# Mutating a minibinder against a Streptomyces DUF6924 protein

The target is a DUF6924 domain-containing protein from Streptomyces.

Target sequence: MVELSGLSERSEFSPVIIRTDFTDEAAWQETTAELESSSPHDGDPAQSYDVVEAPELDGADTDAVLAAISADEELWEQLSVVFVADGTTMRAGHHALLAVTTMTREDFDDDEDYEAAVEFGREFRTVPSGVHSIHVNLELANMDFEEFSSSAHEDSEGVFRSFAER

Starting binder: RRRRRRFKPSKGGTRPERRRARKEYKRGLREELLESIFREVLEEGGEEYSEKLRLYFSNPDAFADALKKELMEEREEEEEEE

Co-folded model of the target and the binder:
């Protein structure tokens, strides 16, 4: 059983980062440095984003990550998206994380809305500086998942980049 | 036809029903904020309000910050109703 106890007192506006590659600590520290530099400046880093580094998730795919989150009913209810720092994140120069929607067909009143949301897949890559923007805009229902995934689809490197950096 | 925006998320219902209700509540808040901004432009006019609208539509993060403030204000008002 994967324990997510560090998340029980999180802000709803704090993105959740799941580490699934433990083979390159230097690459991971580069990734977290970029996340730190792009997070809102509020004086408490623990509230800018939440990190899960459970050894049980080493090498986990997105289905395993989603299953672990869904076992925590309150966390699942709060999250519209989760971010995975996997082997691709570690090896890529931009350290892009995988943004994965937690929303399912049952979460939409209309099948057409769901089909639109997943038109470009249920996941997309984002540079670390896009993580907070994606999370907050989805949490506030200000934007839809496909607005981000379509932007990543159109990018020459296949990643979403923050609105200020585009 | 027109839904009441004051729906509060609750622990009742199935998990998908609660997630849909939460989304609907936040979409209602967003619609109210947009209507308020448009009303200010129409009633007071001026370049300042027009620039505010341009910022919000060209920069989703700026609008998201405004929505966060509205959500916090609504929660404070609900706490004071008692």
């Amino acid at each position: 059983m994967v324990e997510l106890s560090g998340l029980s007192e999180r802000s709803e506006f704090s993105p959740v980062i799941i580490r699934t590659d433990f083979t390159d600590e230097a690459a991971w520290q580069e990734t977290t440095a970029e996340l730190e530099s792009s997070s809102p400046h509020d004086g408490d880093p623990a509230q800018s984003y939440d990190v899960v580094e459970a050894p049980e998730l080493d090498g986990a795919d997105t289905d395993a990550v989603l299953a672990a989150i869904s076992a925590d009913e309150e966390l699942w209810e709060q999250l519209s998206v989760v971010f995975v720092a996997d082997g691709t994140t570690m090896r890529a120069g931009h350290h892009a994380l995988l943004a994965v929607t937690t929303m399912t067909r049952e979460d939409f009143d209309d099948d057409e809305d769901y089909e639109a949301a997943v038109e470009f897949g249920r996941e997309f890559r984002t540079v670390p500086s896009g993580v907070h923007s994606i999370h907050v805009n989805l949490e506030l229902a200000n934007m839809d998942f496909e607005e981000f995934s379509s932007s990543a689809h159109e990018d020459s490197e296949g990643v979403f980049r923050s609105f200020a950096e585009r | 036809r027109r839904r009441r925006r004051r729906f509060k998320p609750s622990k009742g219902g199935t998990r998908p029903e609660r997630r849909r209700a939460r989304k609907e509540y936040k979409r209602g808040l967003r619609e109210e904020l947009l209507e308020s901004i448009f009303r200010e432009v129409l009633e007071e006019g001026g370049e300042e309000y027009s620039e505010k609208l341009r910022l919000y539509f060209s920069n989703p993060d700026a609008f998201a910050d405004a929505l966060k403030k509205e959500l916090m204000e609504e929660r404070e008002e609900e706490e004071e109703e008692e």

Every structure and every effect on binding described here is a computer prediction, and none has been measured.

## P16->H and K26->H

What do two histidines do in the binder's first helix? Together, P16->H and K26->H leave predicted binding about the same, so the starting design remains the running best. H16 keeps proline's contact with target E106, adds one with W76 and hydrogen-bonds to D107. H26 still touches target L140 but loses lysine's salt bridge and backbone hydrogen bond with E139. The two changes may offset each other.

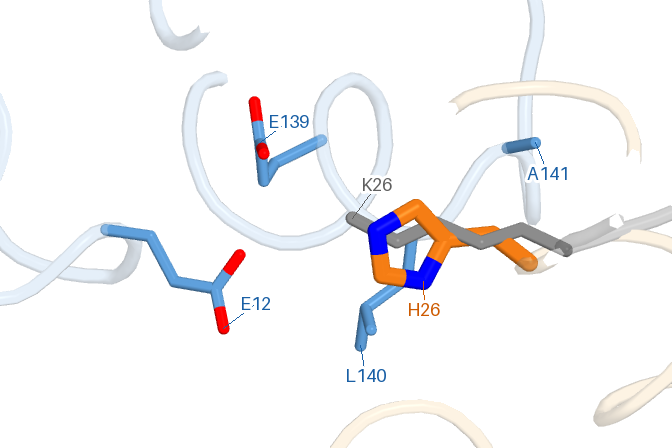
K26->H near target E12, E139, L140 and A141, with the old side chain gray, the new one orange and target residues blue. Here and below, any dashes link polar atoms that lie close in one sampled model; the text counts only contacts that most of the models share.

## F63->L

How does leucine compare with phenylalanine in the third helix? F63->L is predicted to improve binding and joins the running best. Both side chains rest against target N142, and binder R15 and R19 actually lose some contact elsewhere. Leucine may fit more comfortably than the ring, but the contacts do not explain the gain.

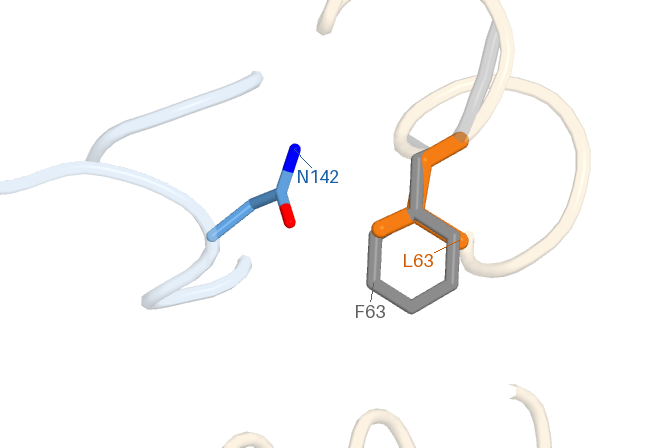
F63->L beside target N142.

## Y49->A

What happens when a tyrosine in the second helix shrinks to alanine? Y49->A brings a predicted gain and is carried forward. Neither residue makes lasting contact with the target, so any effect is presumably indirect. Alanine favors helices and might help the binder hold its shape.

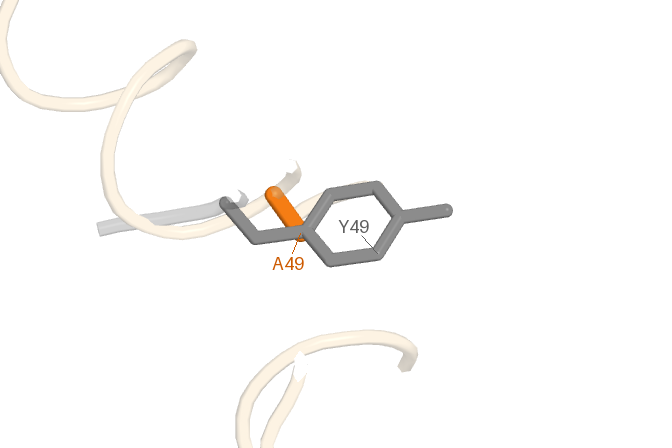
Y49->A, with no target residue near enough to draw.

## L63->V and A64->G

How do smaller residues fare at two neighboring third-helix positions? L63->V with A64->G gives a large predicted loss. V63 still meets target N142, and G64, like alanine, only grazes V136, N137, L140 and N142. However, binder L67 loses its contact with N142, and R22 its hydrogen bond to the target's E77 backbone. Valine and glycine both suit helices less well than the residues they replace, so either could unsettle this stretch.

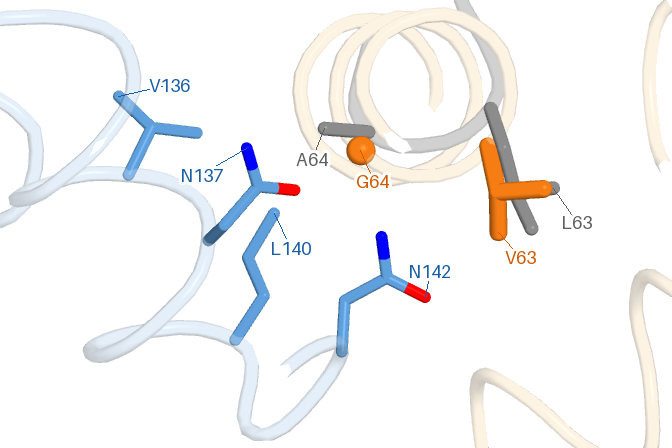
L63->V and A64->G near target V136, N137, L140 and N142.

## K68->R

Does it matter which positive residue sits at third-helix position 68? With K68->R, predicted binding is essentially unchanged, and lysine stays. Arginine keeps the contact with target F13 and adds a salt bridge to D44. That extra pairing seems to be worth little, as is common for charges exposed to water.

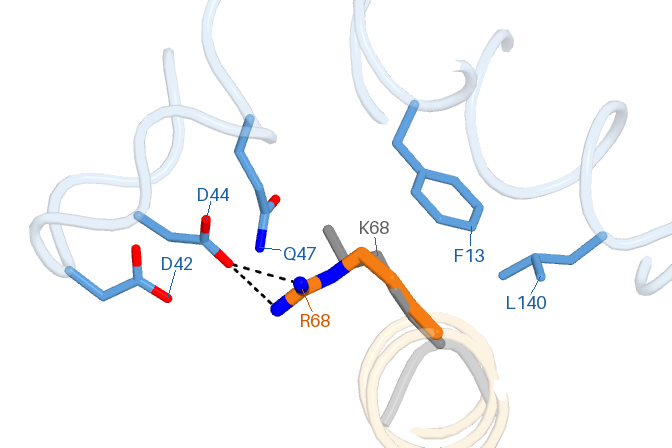
K68->R with target F13, D42, D44, Q47 and L140.

## K26->M and R30->T

What follows when two first-helix charges become neutral? K26->M and R30->T are together predicted to impair binding. Methionine keeps the contact with target L140 but gives up lysine's salt bridges to E12 and E139 and its hydrogen bond to the E139 backbone. Threonine loses arginine's hydrogen bond and packing with target N142. The earlier histidine variant tolerated losing K26's polar contacts, which casts suspicion on position 30, though neither mutation is tested alone.

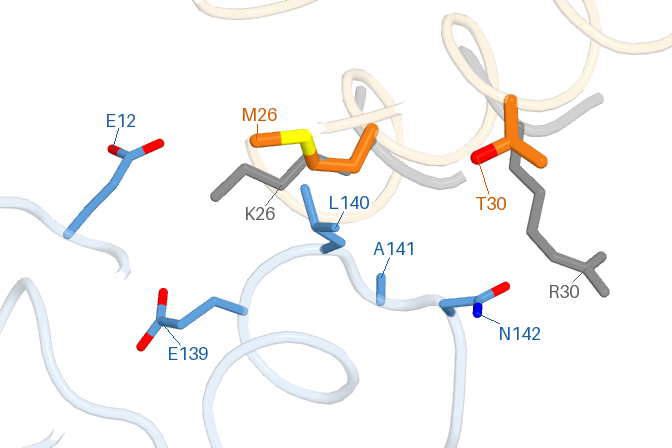
K26->M and R30->T near target E12, E139, L140, A141 and N142.

## L67->G

What is the effect of removing a side chain from the third helix? L67->G is predicted to impair binding severely. Leucine lies against target L140 and N142, while the glycine variant yields no reliable bound arrangement, so its contacts cannot be read. Glycine probably costs both nonpolar packing and helix stability.

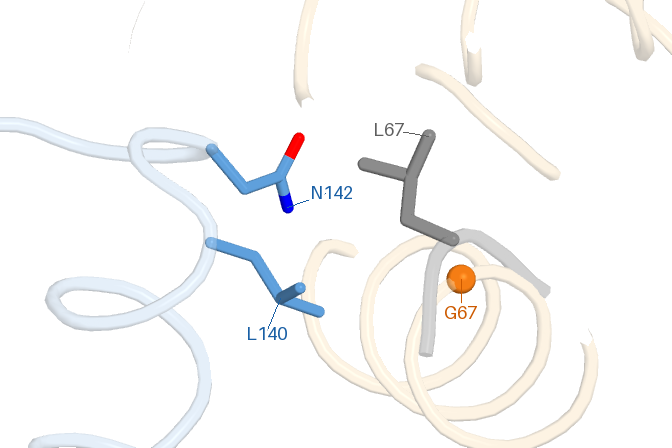
L67->G at target L140 and N142.

## L63->I and K68->Y

How does the third helix take an isoleucine and a tyrosine? The result of L63->I with K68->Y is a predicted loss. I63 still touches target N142, and Y68 keeps F13 while also reaching H41. Elsewhere, binder R22 gains a salt bridge to target E12 and R20 loses its packing on D109. These contacts offer no clear cause. Isoleucine, like valine, branches close to the backbone and may fit poorly at 63, or the charge at 68 may matter.

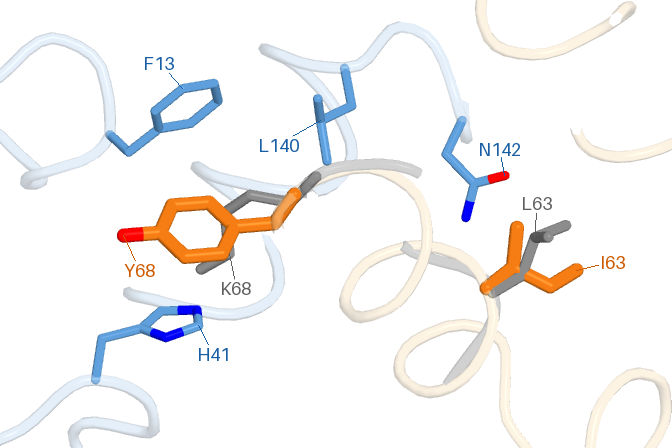
L63->I and K68->Y with target F13, H41, L140 and N142.

## A64->L and R75->L

What about leucines at third-helix positions 64 and 75? Predicted binding falls sharply with A64->L and R75->L. Where alanine only brushed the target, L64 presses against N137, M143 and F163, while L75 loses arginine's salt bridge to target E12. The binder also shifts, and its R20 no longer packs against target D107, F108 and D109. The bulkier residue at 64 may push the binder out of place, but the lost salt bridge could share the blame.

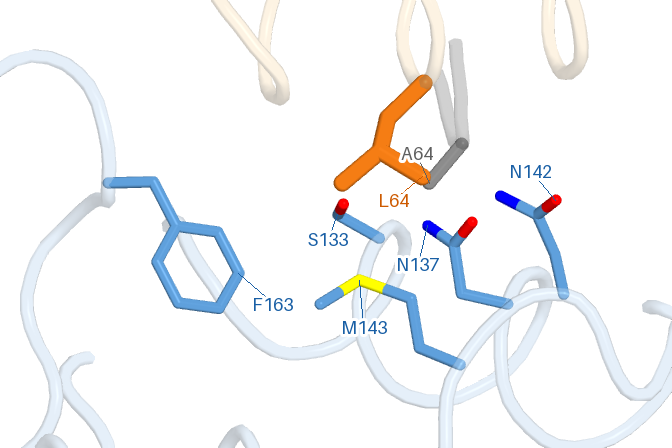
A64->L near target S133, N137, N142, M143 and F163, with the old binder laid onto the new pose.

## K23->L and K68->L

How do leucines compare with a lysine in each contacting helix? K23->L plus K68->L produces a large predicted loss. K23 rests on target A141, whereas L23 only skims it and M103, L138 and E139. L68 retains the contact with target F13, but its binder neighbor L67 loses N142. Removing two positive charges opposite an acidic target is a plausible cause, though the share of each is unknown.

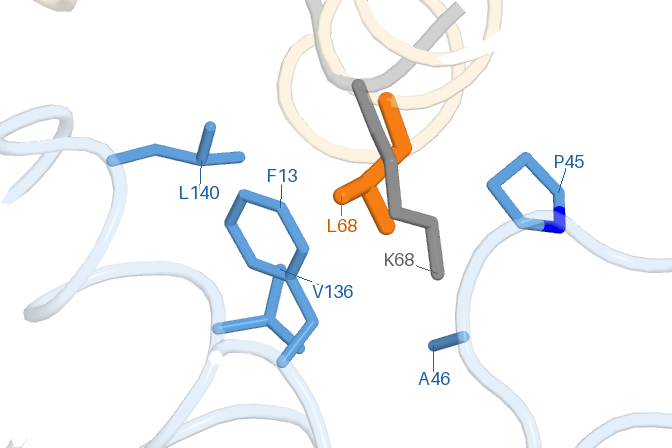
K68->L with target F13, P45, A46, V136 and L140.

## P16->S

What changes when the first helix's proline becomes serine? P16->S makes little difference to predicted binding and is not kept. Serine touches target E106 just as proline does, and nearby binder arginines gain some contacts and lose others. Proline's rigid ring appears dispensable here.

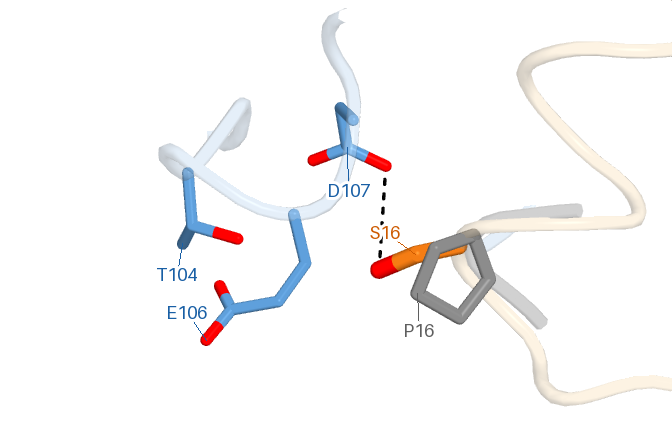
P16->S near target T104, E106 and D107.

## K23->R and K26->R

What if two first-helix lysines become arginines? K23->R and K26->R are jointly predicted to improve binding, and both enter the running best. R23 leaves target A141 to lie against M103 and hydrogen-bond to the D107 backbone. R26 keeps the E12 salt bridge, the E139 backbone hydrogen bond and the L140 contact, though not the E139 salt bridge. Arginine preserves the charge while offering more reach and more hydrogen-bond donors, which may help, but the credit belongs to the pair.

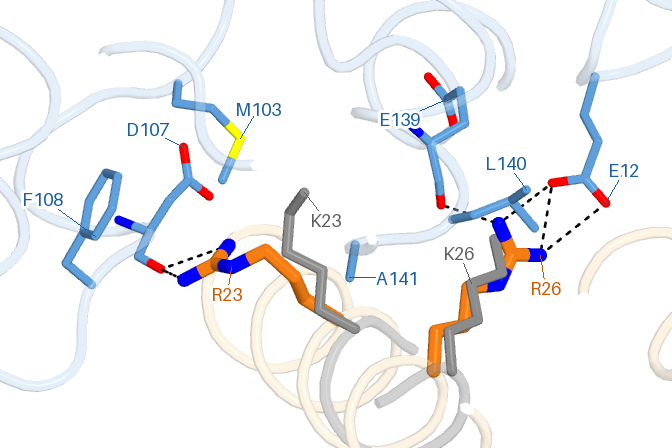
K23->R and K26->R among target E12, M103, D107, F108, E139, L140 and A141.

## R18->L and R22->L

How do leucines fare in place of two first-helix arginines? R18->L with R22->L is predicted to impair binding. R18 packs against target E77 and forms a salt bridge with it, while L18 hardly reaches it. R22 hydrogen-bonds to the backbone of target E77 and Q78, and L22 makes no lasting contact. Leucine's side chain offers neither charge nor hydrogen bonds, so it likely suits this polar patch poorly.

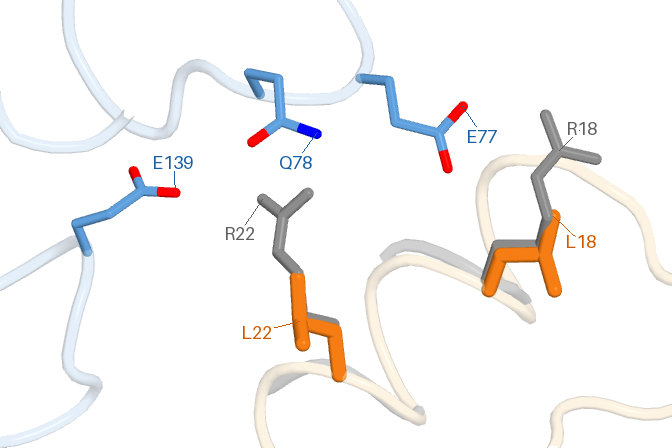
R18->L and R22->L near target E77, Q78 and E139.

## P16->S and K68->R

What do these two earlier mutations do in combination? P16->S with K68->R leaves predicted binding roughly level, and neither is adopted. S16 touches target D107 as well as E106. R68 stays on target F13 and this time forms a salt bridge with D42. Meanwhile, binder R15 and R27 lose their salt bridges to target E73 and D144, so the changes may amount to an even trade.

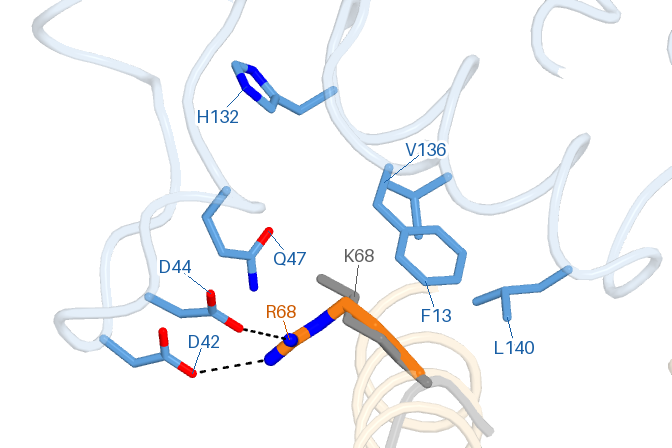
K68->R with target F13, D42, D44, Q47, H132, V136 and L140.

## D61->S

How does serine compare with aspartate early in the third helix? D61->S gives a predicted loss. Aspartate hydrogen-bonds to target S133 and N137 and rests against F163, while serine keeps only the bond to S133. The shorter side chain probably cannot span the site. Even on an acidic target, a well-placed negative residue can be useful.

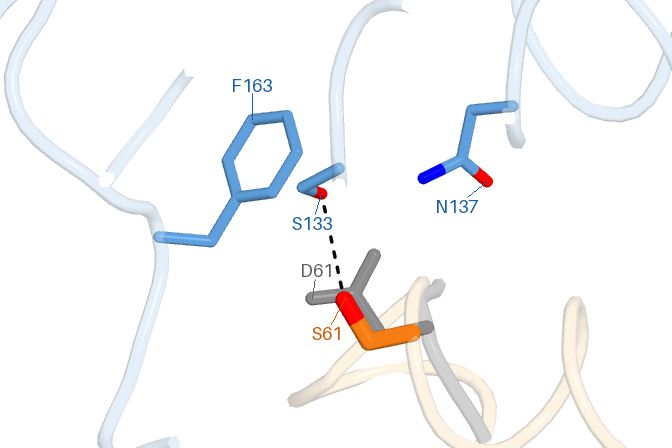
D61->S beside target S133, N137 and F163.

## K68->R with R23 and R26 in place

Does K68->R alone behave differently in the current running best? Again there is no appreciable change in predicted binding, and lysine stays. Arginine touches target F13, as lysine does, with no salt bridge this time. Its inconsistent pairing across variants suggests that those salt bridges are incidental.

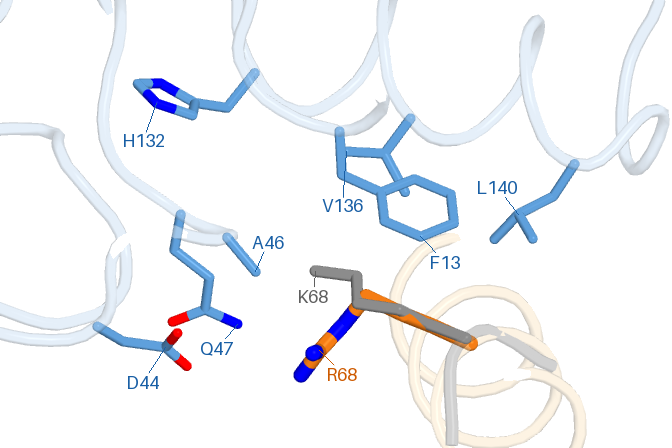
K68->R near target F13, D44, A46, Q47, H132, V136 and L140.

## R23->Y

What does an aromatic residue do at first-helix position 23? R23->Y is about neutral for predicted binding, so arginine is retained. Tyrosine gives up target M103 and the D107 backbone, instead lying against A141 and D144 and hydrogen-bonding to D144. Positive charge is apparently not essential here if a long polar side chain finds other partners.

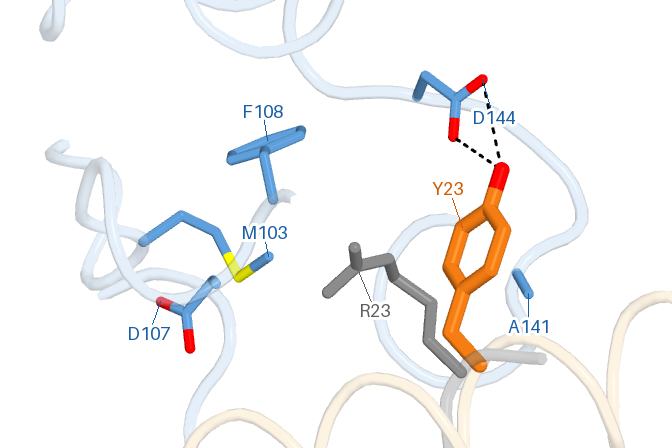
R23->Y among target M103, D107, F108, A141 and D144.

## The overall best design

The best design carries F63->L, Y49->A, K23->R and K26->R. It shows a large predicted gain over the start, and its interface is modelled with confidence.

Final binder: RRRRRRFKPSKGGTRPERRRARREYRRGLREELLESIFREVLEEGGEEASEKLRLYFSNPDALADALKKELMEEREEEEEEE

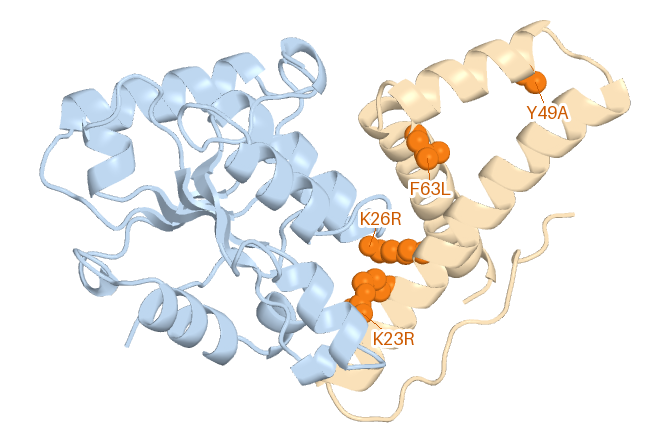
The final complex, with the target pale blue, the binder pale orange and the side chains that differ from the start as orange spheres.

## What this target wants from a binder

The predictions favor a first helix rich in arginine, facing the target's acidic side chains and backbone oxygens. Binder R15 and R18 pair with target E73 and E77, R19 and R20 with D107 and D109, R26 with E12, and R27 with D144. R22 and R23 bond to the target's backbone, and R30 to N142. R15, R19, R20 and R27 are never mutated, so their importance rests on contacts alone. Position 16 is tolerant, and position 23 also accepts tyrosine.

On the third helix, the predictions favor a close fit around target L140 and N142, with leucine at binder positions 63 and 67 and probably alanine at 64. Aspartate at 61 reaches target S133 and N137, beside the binder's P60 on M143 and F163. Lysine or arginine at 68 lies against target F13, as does binder M72, and R75 pairs with target E12. Away from the interface, alanine is preferred to tyrosine at binder position 49.

The clearest things to avoid are glycine at 67 and serine at 61. Paired mutations also argue, less directly, against valine or isoleucine at 63, glycine or leucine at 64, and replacing the interface's positive residues with nonpolar ones.